The binder, a helical minibinder, covered a patch on the phosphocarrier protein HPr of Blastopirellula marina where two helices and their adjoining loops place nonpolar side chains beside polar and charged ones.

Target sequence: MGGGRRRTYRRIDSAPRRLNRNLSVGEMTHQHATRRIVIKNQQGLHARPADAFVKLANQFQANVEIERDTLRVSGKSILDLLTLVAEQGVQLTIIADGPDAEAAADALAALVDTFVEEDEQPDTQPD

Starting binder: SEEEILKKIELIMKYVDDLEEYLLERSKDNDDDDDDEILKKVETYEEELKKRYKKLKKILKNENN

A model of the two together, with the target as the first chain:
Amino acid sequence: MGGGRRRTYRRIDSAPRRLNRNLSVGEMTHQHATRRIVIKNQQGLHARPADAFVKLANQFQANVEIERDTLRVSGKSILDLLTLVAEQGVQLTIIADGPDAEAAADALAALVDTFVEEDEQPDTQPD
Amino acid sequence: SEEEILKKIELIMKYVDDLEEYLLERSKDNDDDDDDEILKKVETYEEELKKRYKKLKKILKNENN
């Protein structure tokens, strides 16, 4: 998250809080983003897609959580994600908070849209 | 209801079992410390789920007496 601290409602960097320095990753770039997604693949958010999600989420500095109804878990923990039991059709909310939260939420939502439908690919060998 | 909770636990156990199989298969040719740590957490969580499942089934069976 933005490194630096302190301060009353939060900050970074130099003595003046909120400063308009546009110092990049500090307070000026802190973001909060949410994105609603729907699980479209027939087997749901099982181990393989969950692993891909966690690996992508870990590339971002933002804290990432996933919410289903009233349950909210870490989006950077594969076991936590599986406990959501997000079957096909389940709506989830990605909640990102940090210097790259908008990028994280967008990338993760796009990844979910690309999950492959396993029943659409019968287990046949191509000849 | 207890029946709904039991069904949710069964679904969670199915997903967690899938994760365990996935990690074991991936780790056959890898000695990855991250996979070992995750597998240990999965095993602990599965033991806890099985205990809760058995307890809840026992409660439901006793209500039929």

The structures and all effects on binding described here came from computational prediction, not from experiment. Every swap was made in the binder, and each variant was compared with the parent sequence, the best design up to that point.

## Variant 1: L11K/I12L/D18E

On the binder's first helix, Leu11 lay against target Val85 and Glu87, Ile12 touched Val85, and Asp18 hydrogen-bonded to the backbone of Ala47. The three swaps were predicted to stabilize the complex and were carried forward.

Lys11 kept the same neighbors, while Leu12 reached target Leu82 as well as Val85. Glu18 rested on target His46 and Ala47 and hydrogen-bonded to His46. Wider nonpolar coverage and glutamate's longer reach may both have helped.

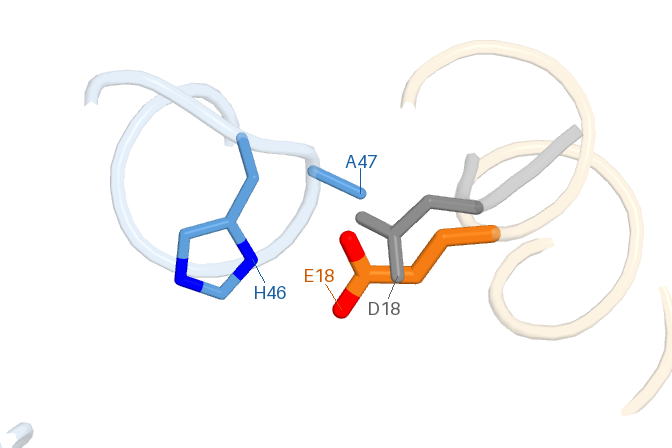
D18E beside target His46 and Ala47, with the old side chain gray, the new one orange and target residues blue. These views use one predicted model apiece and draw its polar contacts as dashes; the text counts only contacts that most of the models share.

## Variant 2: Y22M/Y45F

Tyr22, on the first helix, packed against target Asp51 and hydrogen-bonded to it, while Tyr45, on the second, touched Thr83. Replacing both was predicted to stabilize the complex, and this became the parent sequence.

Met22 spread across target Ala47, Arg48 and Asp51, and Phe45 covered Leu79 and Thr83. Binder Leu12 also reached Thr83, and Glu18 gained a hydrogen bond to the Ala47 backbone. Better packing apparently outweighed the lost tyrosine hydrogen bond.

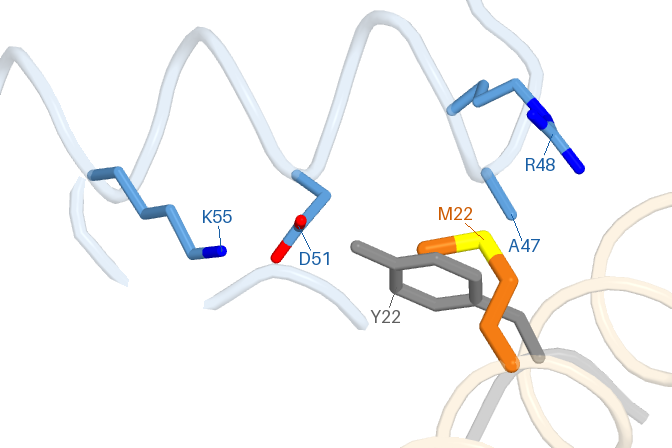
Y22M with target Ala47, Arg48, Asp51 and Lys55.

## Variant 3: E18D/M22R

Glu18 hydrogen-bonded to target His46 and Ala47, and Met22 lay over Ala47, Arg48 and Asp51. The prediction was a large destabilization, with no reliable placement of the binder.

Aspartate shortened the reach toward the target loop, and arginine may have been repelled by target Arg48 despite the nearby Asp51.

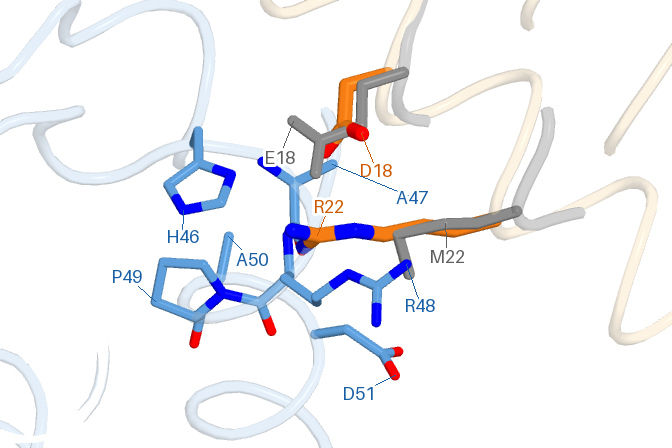
M22R and E18D laid onto the parent's pose, near target His46, Ala47, Arg48 and Asp51.

## Variant 4: K8S/R26I/F45W

Lys8 sat near the like-charged target Arg68, Arg26 formed a salt bridge with Asp51 close to Lys55, and Phe45 covered Leu79 and Thr83. This variant was predicted to destabilize the complex greatly.

The binder shifted. Ser8 grazed target Val85, Ile26 had no lasting partner, and Trp45 stayed on Leu79 and Thr83. Losing the salt bridge or accommodating the larger ring could have outweighed any relief from charge repulsion.

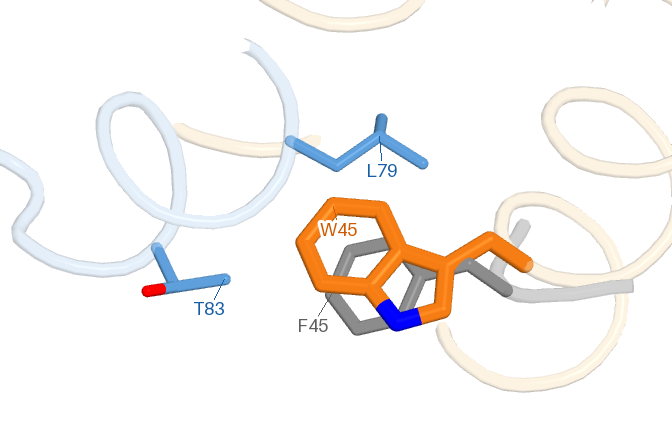
F45W with target Leu79 and Thr83.

## Variant 5: L12Y/E18D/M22F

Leu12 packed against target Leu82, Thr83 and Val85, with Glu18 at His46 and Ala47, and Met22 over Ala47, Arg48 and Asp51. Strong destabilization was predicted.

Asp18 preserved the hydrogen bonds and Phe22 kept methionine's partners, but Tyr12 lost target Leu82 and binder Phe45 lost Thr83. The added rings may have fitted less closely than the aliphatic chains.

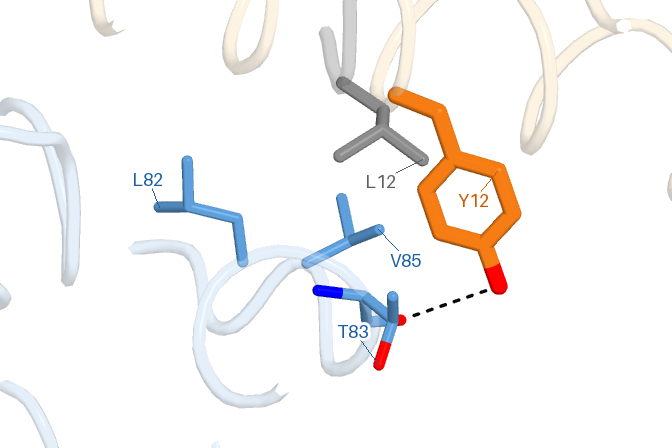
L12Y with target Leu82, Thr83 and Val85.

## Variant 6: M22A/F45Y

Met22 covered target Ala47, Arg48 and Asp51, and Phe45 covered Leu79 and Thr83. The swaps were predicted to destabilize the complex severely, leaving the binder's position uncertain.

Alanine removed most of the packing surface at position 22. Tyr45 had docked in earlier designs, so its hydroxyl alone seems an incomplete explanation.

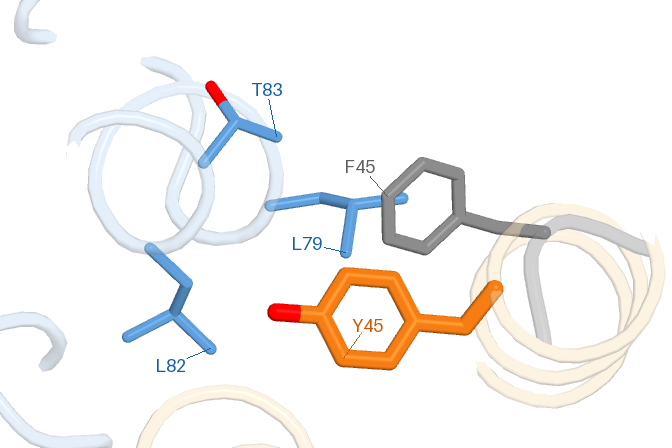
F45Y laid onto the parent's pose, with target Leu79, Leu82 and Thr83.

## Variant 7: K8R/E18Q

Lys8 lay near target Arg68, and Glu18 hydrogen-bonded to His46 and Ala47. Predicted stability was essentially unchanged, and the parent sequence was retained.

Arg8 remained near Arg68 but added packing on target Val85, as did binder Tyr15. Gln18 only brushed Gln43, His46 and Ala47. Either the new packing offset the lost hydrogen bonds, or a polar side chain of glutamate's shape was sufficient.

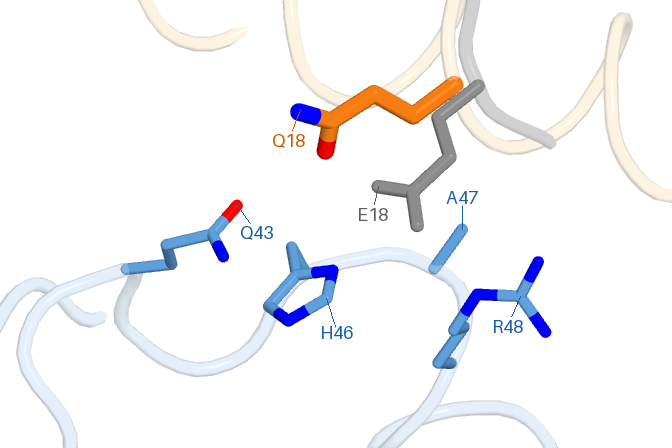
E18Q with target Gln43, His46, Ala47 and Arg48.

## Variant 8: L19I/I38L

Leu19, on the first helix, rested on target Ile78 and Leu82, while Ile38, on the second, skimmed Ile78. Exchanging these isomers was predicted to destabilize the complex markedly.

Ile19 kept those partners and added target Ala47, and Leu38 packed on Ile78, so the contacts did not explain the result. The altered branching may have disturbed how the binder's helices fitted together.

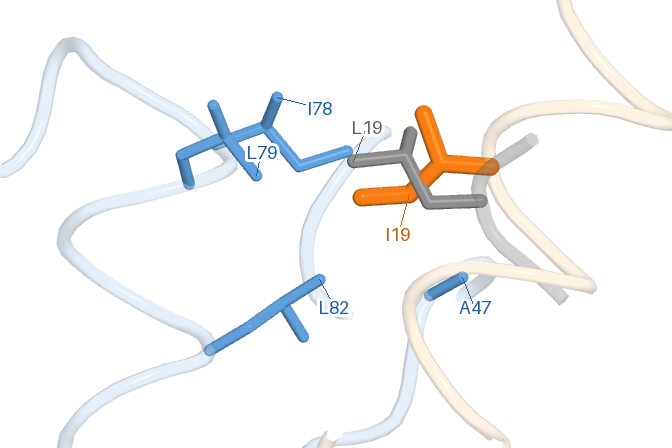
L19I with target Ala47, Ile78, Leu79 and Leu82.

## Variant 9: R26Y/V42Q

Arg26 paired with target Asp51, and Val42, on the second helix, lightly touched Leu79. The complex was predicted to be far less stable.

Tyr26 only grazed target Lys55, Gln42 found no steady partner, and binder Leu12 and Phe45 both lost Thr83, although binder Leu49 reached Leu79. The missing salt bridge and a polar group beside the nonpolar patch were both plausible causes.

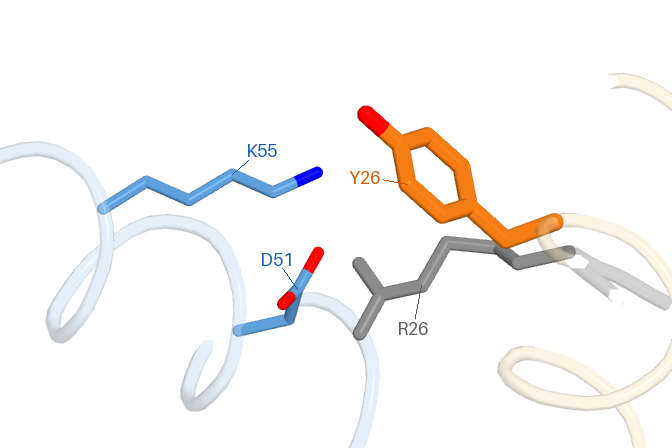
R26Y with target Asp51 and Lys55.

## Variant 10: E18I/F45Y

Glu18 engaged target His46 and Ala47, while Phe45 lay on Leu79 and Thr83. Heavy destabilization was predicted, and no dependable binding arrangement emerged.

Isoleucine has no side-chain group that can hydrogen-bond to the target loop, though the hydroxyl of Tyr45 may have shared in the cost.

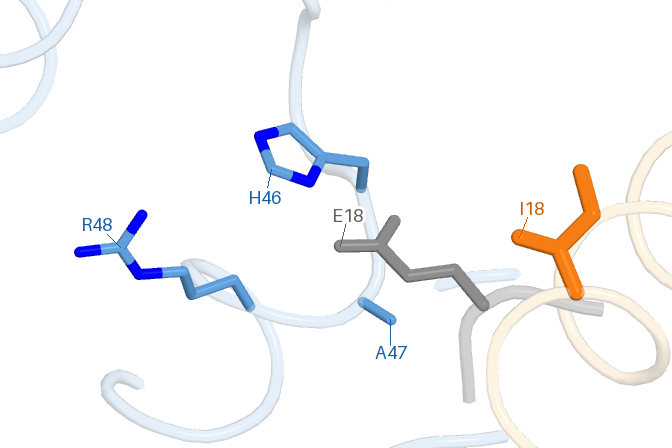
E18I with target His46, Ala47 and Arg48.

## Variant 11: L12T/E18R

Leu12 spanned target Leu82, Thr83 and Val85, and Glu18 bonded to His46 and Ala47. Together, the swaps were predicted to destabilize the complex substantially.

Thr12 retained only Thr83, and Arg18 made just glancing contact with Ala47. New packing by binder Tyr15 on Val85 and Val16 on Leu79 apparently could not offset the smaller side chain and the reversed charge near target Arg48.

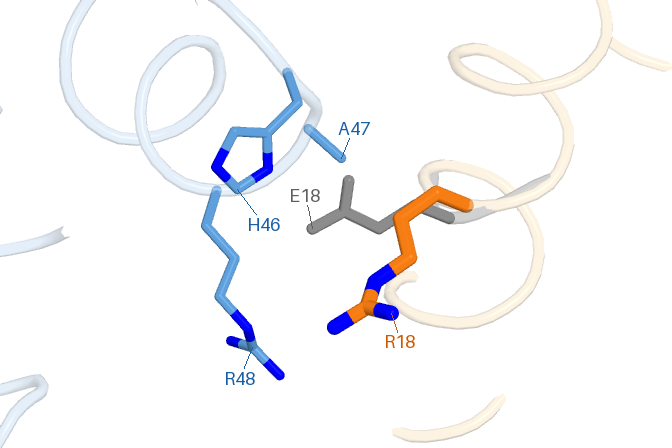
E18R with target His46, Ala47 and Arg48.

## Variant 12: M22R/F45Y

Met22 packed across target Ala47, Arg48 and Asp51, and Phe45 across Leu79 and Thr83. The variant was predicted to destabilize the complex sharply and could not be docked with confidence.

Each swap had appeared in another strongly destabilized variant, but never alone. Both put polar groups where nonpolar side chains had packed.

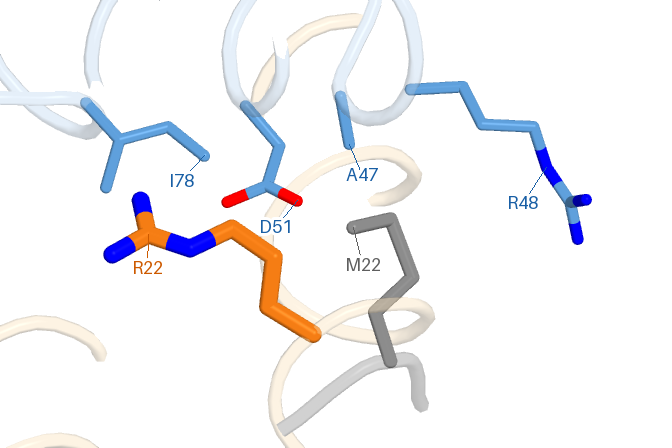
M22R laid onto the parent's pose, with target Ala47, Arg48, Asp51 and Ile78.

## Variant 13: E18M/M22Q

Glu18 and Met22, a helical turn apart, together covered target His46, Ala47, Arg48 and Asp51. A large loss of stability was predicted, and the binding geometry was left unresolved.

The lengths changed little, but the polar and nonpolar positions traded places, suggesting that chemistry mattered here as well as size.

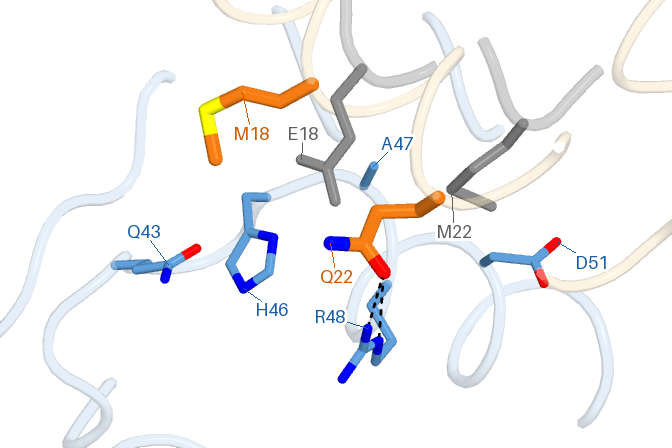
E18M and M22Q with target Gln43, His46, Ala47, Arg48 and Asp51.

## Variant 14: Y15F/E18A

Tyr15, on the first helix, hydrogen-bonded to the backbone of target Gln43 and packed against Leu45, His46 and Leu82. Glu18 bonded to His46 and Ala47. These swaps were predicted to destabilize the complex profoundly, with no convincing pose.

Both removed hydrogen-bonding groups facing the same target loop, which probably lost its hold on the first helix.

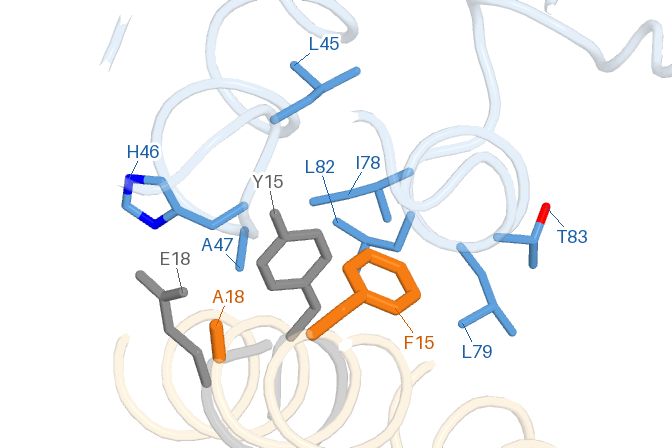
Y15F and E18A laid onto the parent's pose, near target Leu45, His46, Ala47 and Leu82.

## Variant 15: D31P/V42A

Asp31, in the binder's connecting loop, had no steady target contact, and Val42 skimmed target Leu79. This pair was predicted to stabilize the complex and entered the parent sequence.

Pro31 likewise had no lasting partner and Ala42 still grazed Leu79, while binder Met22 lost Ala47 and Phe45 lost Leu79. The contacts did not account for the gain. Proline may have stiffened the loop, or alanine may have favored the helix.

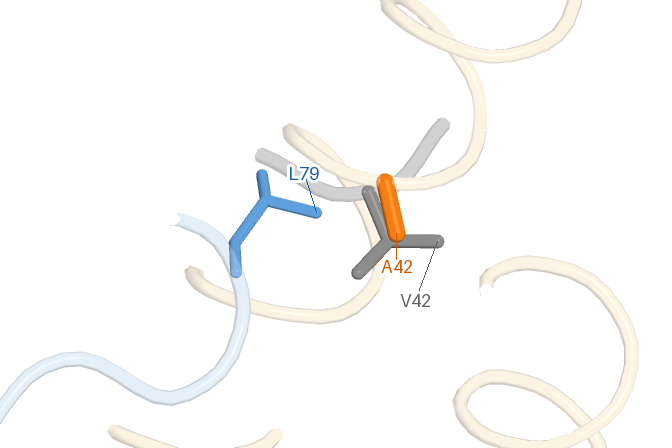
V42A with target Leu79.

## Variant 16: Y15M/K41F

Tyr15 bonded to the target's Gln43 backbone and rested on Leu45, His46, Leu82 and Val85, while Lys41, on the second helix, brushed Leu79. The variant was predicted to destabilize the complex.

Met15 lost the hydrogen bond and Leu45, and Phe41 still only brushed Leu79. Binder Lys11 gained a salt bridge to target Glu87 and Phe45 regained Leu79, but these seemed insufficient to replace the tyrosine.

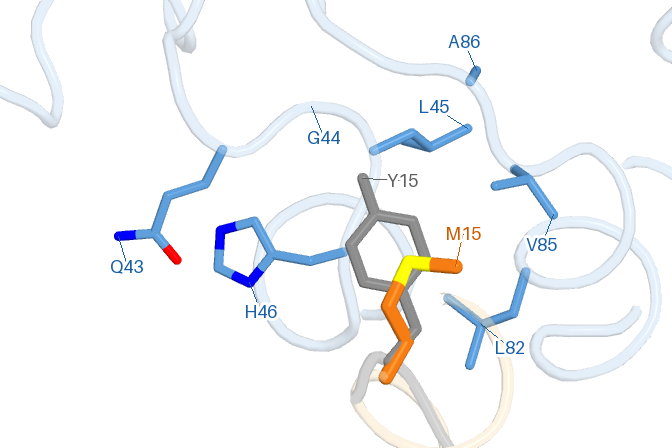
Y15M with target Gln43, Leu45, His46, Leu82 and Val85.

## What the target favored

The best design was variant 15, carrying L11K/I12L/D18E/Y22M/D31P/V42A/Y45F. It had a confidently modelled interface and was predicted to form a far more stable complex than the starting binder.

Final binder: SEEEILKKIEKLMKYVDELEEMLLERSKDNPDDDDDEILKKAETFEEELKKRYKKLKKILKNENN

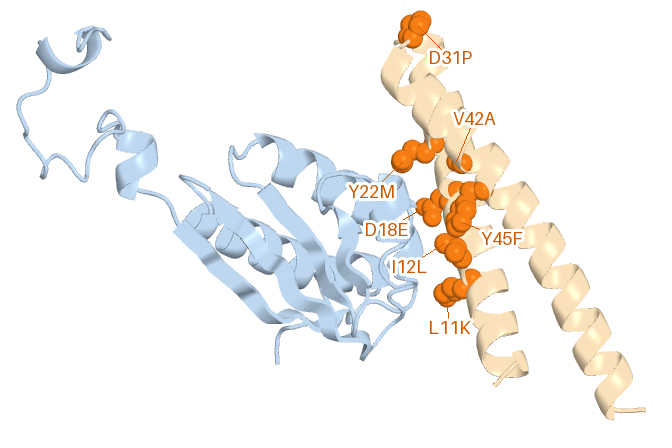
The final complex, with the target pale blue, the binder pale orange and side chains that differ from the start as orange spheres.

Because swaps were always combined, preferences at single positions remain inferences. The predictions favored nonpolar cover for target Ile78, Leu79, Leu82, Thr83 and Val85, supplied by binder Leu12, Leu19 and Phe45, with Lys11 at the edge against Val85 and Glu87. For the target loop from Gln43 to His46 and the adjacent Ala47, they favored Tyr15, which both packed and hydrogen-bonded, and glutamate at position 18, where glutamine was tolerated alongside Arg8. Around target Arg48 and Asp51, they favored a flexible, nonpolar Met22 and a salt bridge from Arg26.

The predictions disfavored variants with nonpolar or positive residues at binder position 18, and those with small, polar or aromatic replacements for Met22. They also went against variants that lost Tyr15 or Arg26, or that altered the size or branching of Leu12, Leu19 or Phe45, even where contacts were preserved.